The binder covered a compact patch of a subtilase-type protease inhibitor from Nonomuraea cavernae. Most of the patch was one stretch of loop, running from a proline through an exposed isoleucine to an arginine. The binder was a 116-residue nanobody, numbered here sequentially along its chain. All structures were computed, so every effect on binding should be read as a prediction rather than a measurement.

Target sequence: MHIVNRLLLTAAISIPALGAAGAASALASTPVSAGHHARSVLTITVTDSSGKSKAYRLTCDRDGGNHPNATAACDALRSVNGQISKLSRPDAICTREYSPTKVSVKGTWRGANVSFSGSYPNSCLARAAVGAVYPERPR

Starting nanobody: QVQLVESGGGLVQPGGRLRLSCAASGFTYSKWVMQWYRQSPGTERELVAAIGVDPSRTDYGDSVKGRFTISRDNAKTTVYLEMNSLKPEDTATYYCSAGRGVEDYWGRGTQVTVSS

In the starting model, binder R100 lay against target P90, and the backbone of binder G101 hydrogen-bonded to target P90 and R96. Binder V33 covered target D91 and I93, with binder V53 also on D91. Binder Q35 and Y37 hydrogen-bonded to the backbone of target C94 and R96, respectively. Binder Y37, D104 and W106 gathered around target R96, while binder L47 touched target T95 and binder V102 reached target P121. Each mutant was made from, and compared with, the best design so far, called the reference.

## Mutant 1: G52N

G52N was predicted to be strongly deleterious. Binder G52, in CDR2, had only grazed target I93, and with asparagine there the complex could not be modeled with confidence. Glycine has no side chain and allows unusual backbone angles, so the site may have lacked room or needed that freedom.

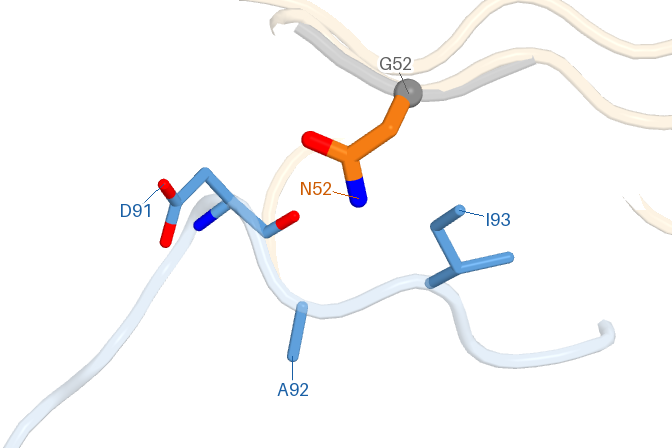
G52N laid onto the reference pose near target D91, A92 and I93, with the old side chain gray, the new one orange and target residues blue. The close-ups each come from a single predicted structure, whose polar contacts are dashed; only those that persist from model to model count as bonds in the text.

## Mutant 2: R100V

With R100V, predicted affinity decreased sharply. Binder R100, in CDR3, had rested against target P90, but the valine mutant had no reliable pose. Arginine's long stem can lie along a proline ring while its charged tip stays in water, an arrangement that a short, branched valine probably could not reproduce.

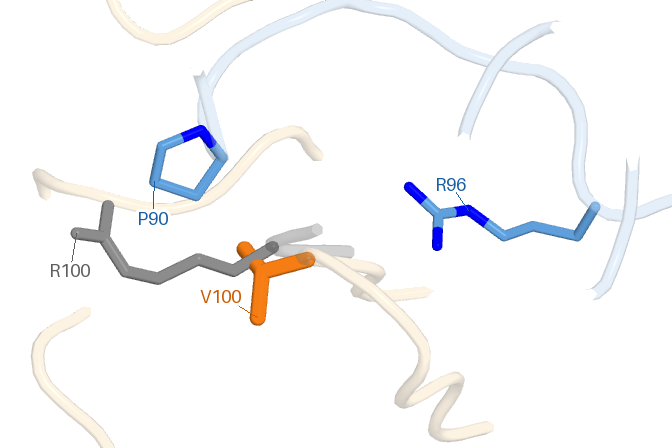
R100V overlaid on the reference pose, with target P90 and R96.

## Mutant 3: R100I

R100I came out far behind in the prediction. The contact of binder R100 with target P90 again gave way to an uncertain pose. Isoleucine is a carbon larger than valine but also branches beside the backbone, and the extra hydrophobic surface was evidently no remedy.

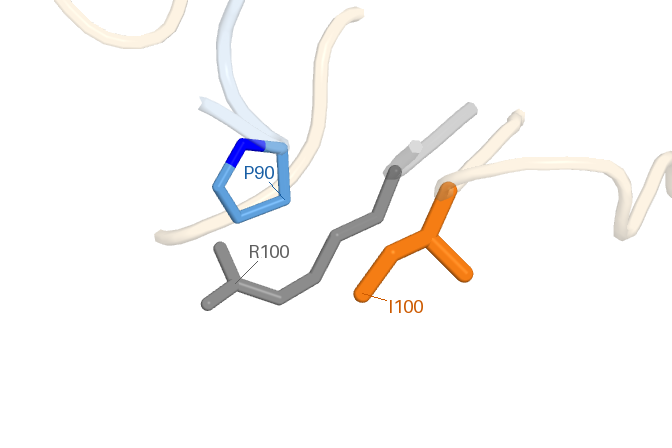
R100I placed on the reference pose beside target P90.

## Mutant 4: R100F

R100F was predicted to be highly deleterious. Aromatic rings often stack well on proline, yet replacing the binder arginine on target P90 with phenylalanine left no trustworthy complex. Three hydrophobic replacements had now behaved alike, suggesting that the position needed flexibility, polarity or charge.

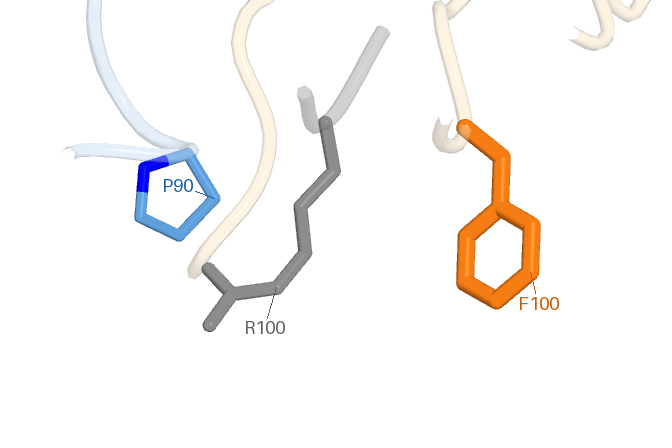
R100F superimposed on the reference pose next to target P90.

## Mutant 5: V33I

V33I brought a large decrease in predicted affinity. Binder V33, in CDR1, had fitted against target D91 and I93, whereas the isoleucine mutant could not be placed reliably. The mutation added only one carbon, which suggested that this central site was already full.

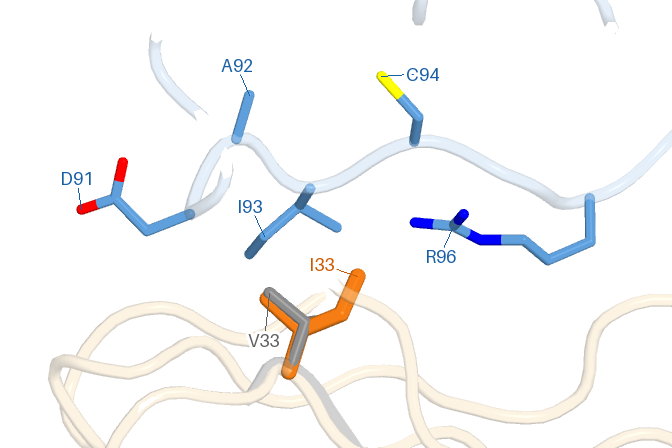
V33I laid onto the reference pose among target D91, A92, I93, C94 and R96.

## Mutant 6: Q35F

Q35F was predicted to be beneficial and became the reference. Binder Q35, in CDR1, gave up its hydrogen bond to the backbone of target C94, and the phenylalanine pressed against target C94 and R96 instead. Binder D104 also went from simple contact with target R96 to a salt bridge. The ring's broad surface, the new charge pair or both may have outweighed the lost bond.

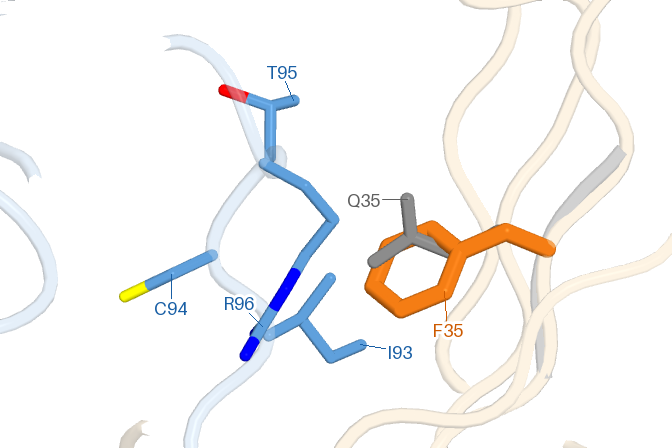
Q35F with target I93, C94, T95 and R96, the old binder laid onto the new pose.

## Mutant 7: D59I

Predicted affinity increased with D59I, which joined Q35F in the reference. Binder D59, in CDR2, had made no lasting contact with the target, but the isoleucine reached target I93. Replacing a charged group with a hydrocarbon probably helped shield that exposed hydrophobic side chain from water.

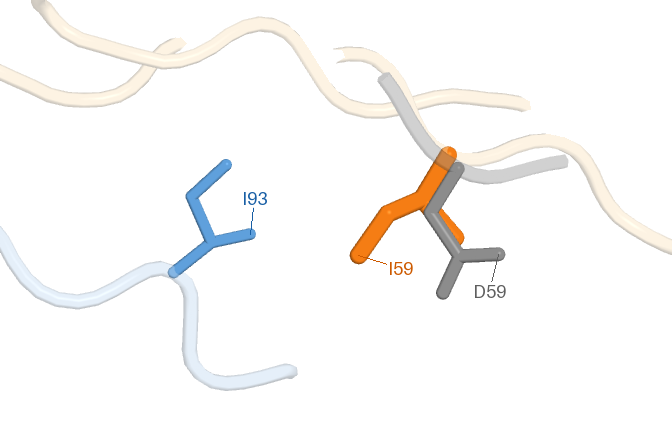
D59I beside target I93.

## Mutant 8: S97Q

S97Q was predicted to be neutral and was not kept. At this binder position, at the base of CDR3, serine and glutamine both only brushed target R96. The surrounding contacts shifted: binder F35 gained target I93 and lost R96, binder L47 met target T95, binder Y37 stopped packing against target R96, and binder V102 left target P121. These gains and losses appeared to cancel.

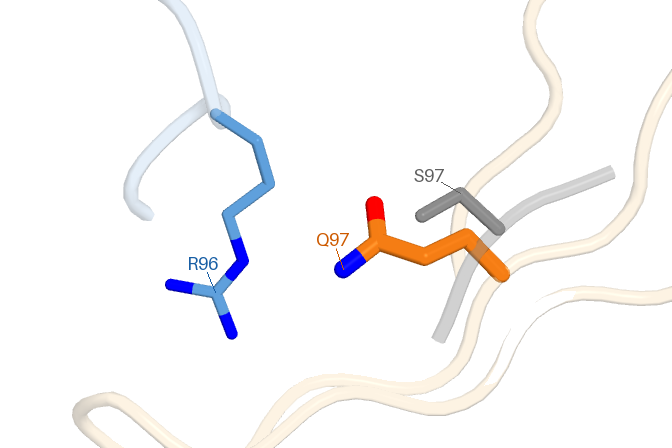
S97Q near target R96.

## Mutant 9: G52I

G52I fell far behind the reference in the prediction. Binder G52 had lightly touched target I93, and isoleucine left the pose unresolved. Although the same side chain had helped at binder position 59, here it fared like the polar asparagine. This pointed to limited space or backbone geometry rather than polarity.

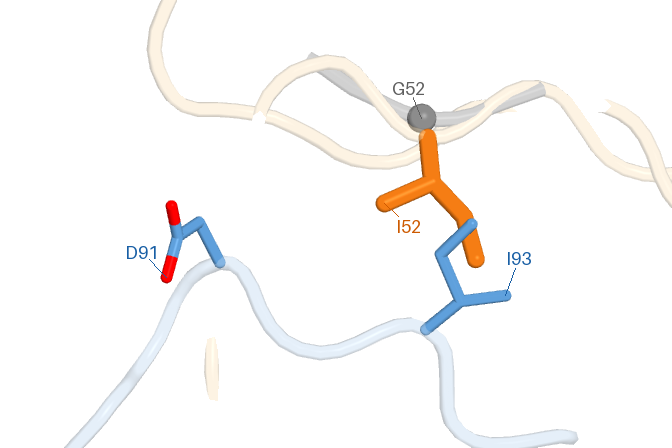
G52I overlaid on the reference pose, with target D91 and I93.

## Mutant 10: A50M+R100P+G101P

A50M+R100P+G101P was predicted to be severely deleterious. In the reference, binder A50 in CDR2 had skimmed target I93, binder R100 had covered target P90, and the binder G101 backbone had bonded to target P90 and R96. The mutant gave no dependable pose. Proline restricts the backbone and cannot donate a backbone hydrogen bond, so it plausibly disrupted CDR3, but methionine could also have crowded the interface. No single mutation could be blamed.

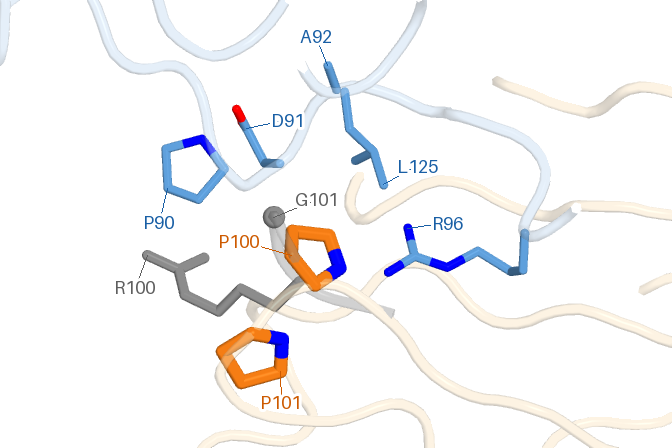
G101P and R100P placed on the reference pose near target P90, D91, A92, R96 and L125.

## Mutant 11: F35Q+I59D+D104E

With F35Q+I59D+D104E, predicted affinity decreased. Binder Q35 traded the ring's packing on target C94 and R96 for its original hydrogen bond, and binder D59 lost touch with target I93. In CDR3, binder E104 touched target R96 without the salt bridge that aspartate had made. The pose shifted, and the backbone of binder E103 lost a hydrogen bond to target R96. Because both earlier gains were reversed together, the effect of D104E itself remained unknown.

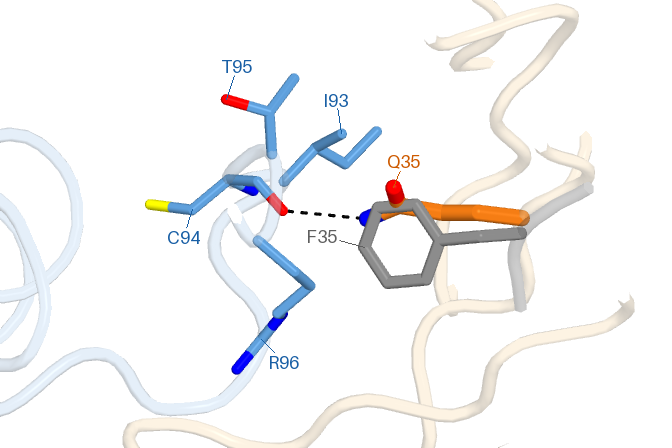
F35Q with target I93, C94, T95 and R96.

## Mutant 12: R100Q

R100Q came out behind in the prediction, though less drastically than the hydrophobic replacements. Binder Q100 still lay against target P90, as arginine had. A flexible stem with a polar end seemed sufficient to hold the pose. Arginine's greater length or positive charge may have added something, but the contacts did not show what.

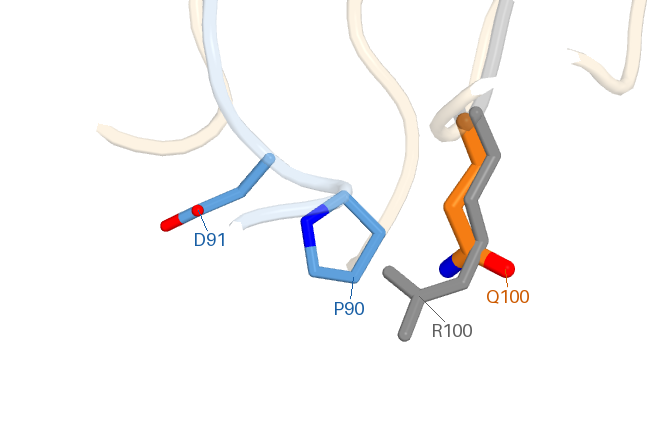
R100Q beside target P90 and D91.

## Mutant 13: K31L

K31L left predicted affinity essentially unchanged, and lysine was retained. Neither side chain at this binder CDR1 position made steady contact with the target. A hydrophobic residue presumably had little to offer without a surface to cover.

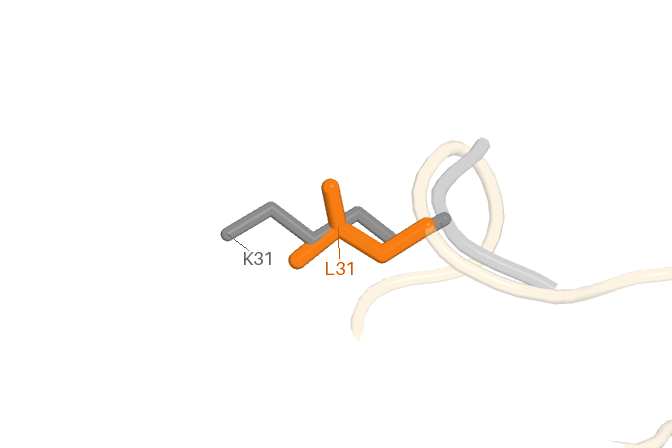
K31L, with no target residue close enough to be drawn.

## Mutant 14: W32Y+F35Q+S97Q

W32Y+F35Q+S97Q came out ahead in the prediction and became the reference, which still carried D59I. Binder position 32, in CDR1, stayed clear of the target as either tryptophan or tyrosine. Binder Q35 exchanged the ring's contacts with target C94 and R96 for the hydrogen bond to the C94 backbone, and binder Q97 now packed against target R96, which serine had hardly reached. Binder V102 lost target P121, and binder D104 lost its salt bridge to target R96.

Since S97Q had been neutral alongside F35, removing the ring may have given Q97 room to settle against the target arginine. This mutant could not separate the three contributions, however, and W32Y might have acted indirectly.

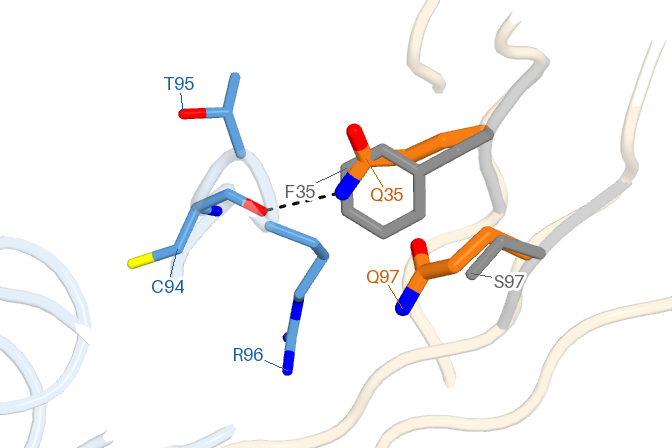
F35Q and S97Q with target C94, T95 and R96.

## Mutant 15: G99D

Predicted affinity decreased steeply with G99D. Binder G99, in CDR3, had made only glancing contact with target R96, and the aspartate mutant lacked a credible pose. An acid near an arginine can look attractive, but any attraction was probably outweighed by crowding, burial of the charge or a change in loop shape.

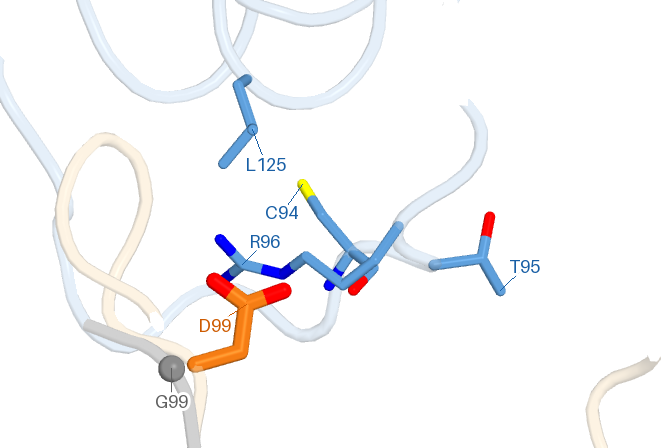
G99D laid onto the reference pose near target C94, T95, R96 and L125.

## Mutant 16: Q97S

Q97S was predicted to be deleterious. Shortening binder Q97 to serine reduced its packing on target R96 to a faint touch, and the renewed contact of binder V102 with target P121 did not compensate. This reversion isolated a benefit of glutamine in the presence of binder Y32 and Q35, probably because it was long enough to lie against the target arginine.

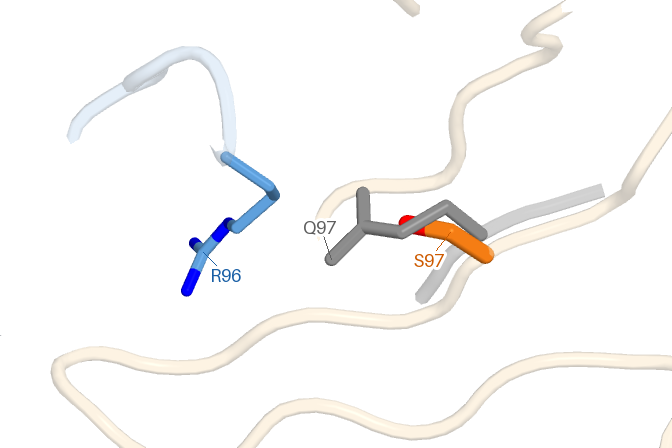
Q97S next to target R96.

## Mutant 17: D104S

D104S made no appreciable difference to predicted affinity, so aspartate stayed. Binder D104 was by now only marginally in contact with target R96, and serine was no different. With the salt bridge already gone, the negative charge appeared dispensable.

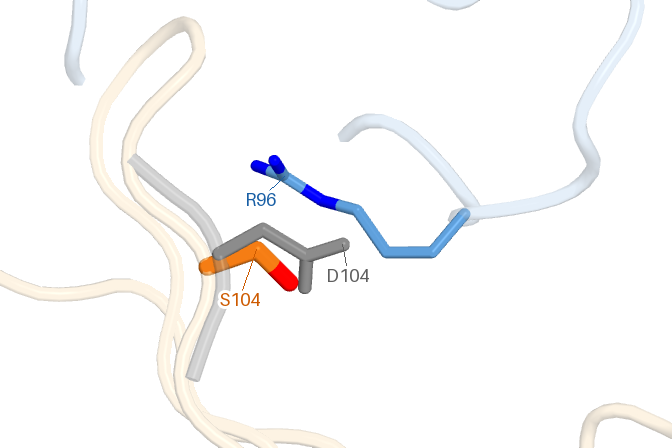
D104S near target R96.

## The resulting design

The best design overall was mutant 14, which differed from the start by W32Y+D59I+S97Q. It came out far ahead of the starting nanobody in the prediction, and its interface was modeled with confidence.

Final nanobody: QVQLVESGGGLVQPGGRLRLSCAASGFTYSKYVMQWYRQSPGTERELVAAIGVDPSRTIYGDSVKGRFTISRDNAKTTVYLEMNSLKPEDTATYYCQAGRGVEDYWGRGTQVTVSS

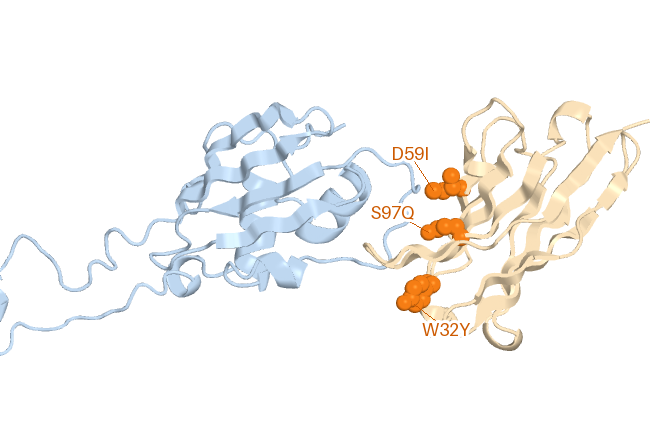
The whole final complex, with the target pale blue, the binder pale orange and the side chains that differ from the start as orange spheres.

## What the target asked of a binder

The predictions favored a binder that followed the target loop from P90 to R96 and hydrogen-bonded to its backbone. In the final model, binder Q35 bonded to target C94, binder Y37 to target R96, and the binder G101 backbone to target P90 and R96. The backbone of binder E103 also bonded to target R96, and binder V102 touched target Y120.

Target I93 favored hydrophobic cover of the right size, from valine at binder position 33 and isoleucine at 59, with binder R57 also alongside. Binder V33 and V53 covered target D91. Target P90 was best served by the long, flexible arginine at binder position 100. Target R96 was held by binder W106 and Q97, with no need for a salt bridge from binder position 104. Binder positions 35 and 97 were best considered together: phenylalanine helped at 35 alongside S97, but the best design had glutamine at both, together with Y32.

The predictions argued against replacing binder G52 or G99, enlarging V33, or putting a hydrophobic residue at position 100. Prolines at binder positions 100 and 101 were also suspect, although they were tested only together and with A50M. Added hydrophobic surface was favored where it had both room and a target surface to cover.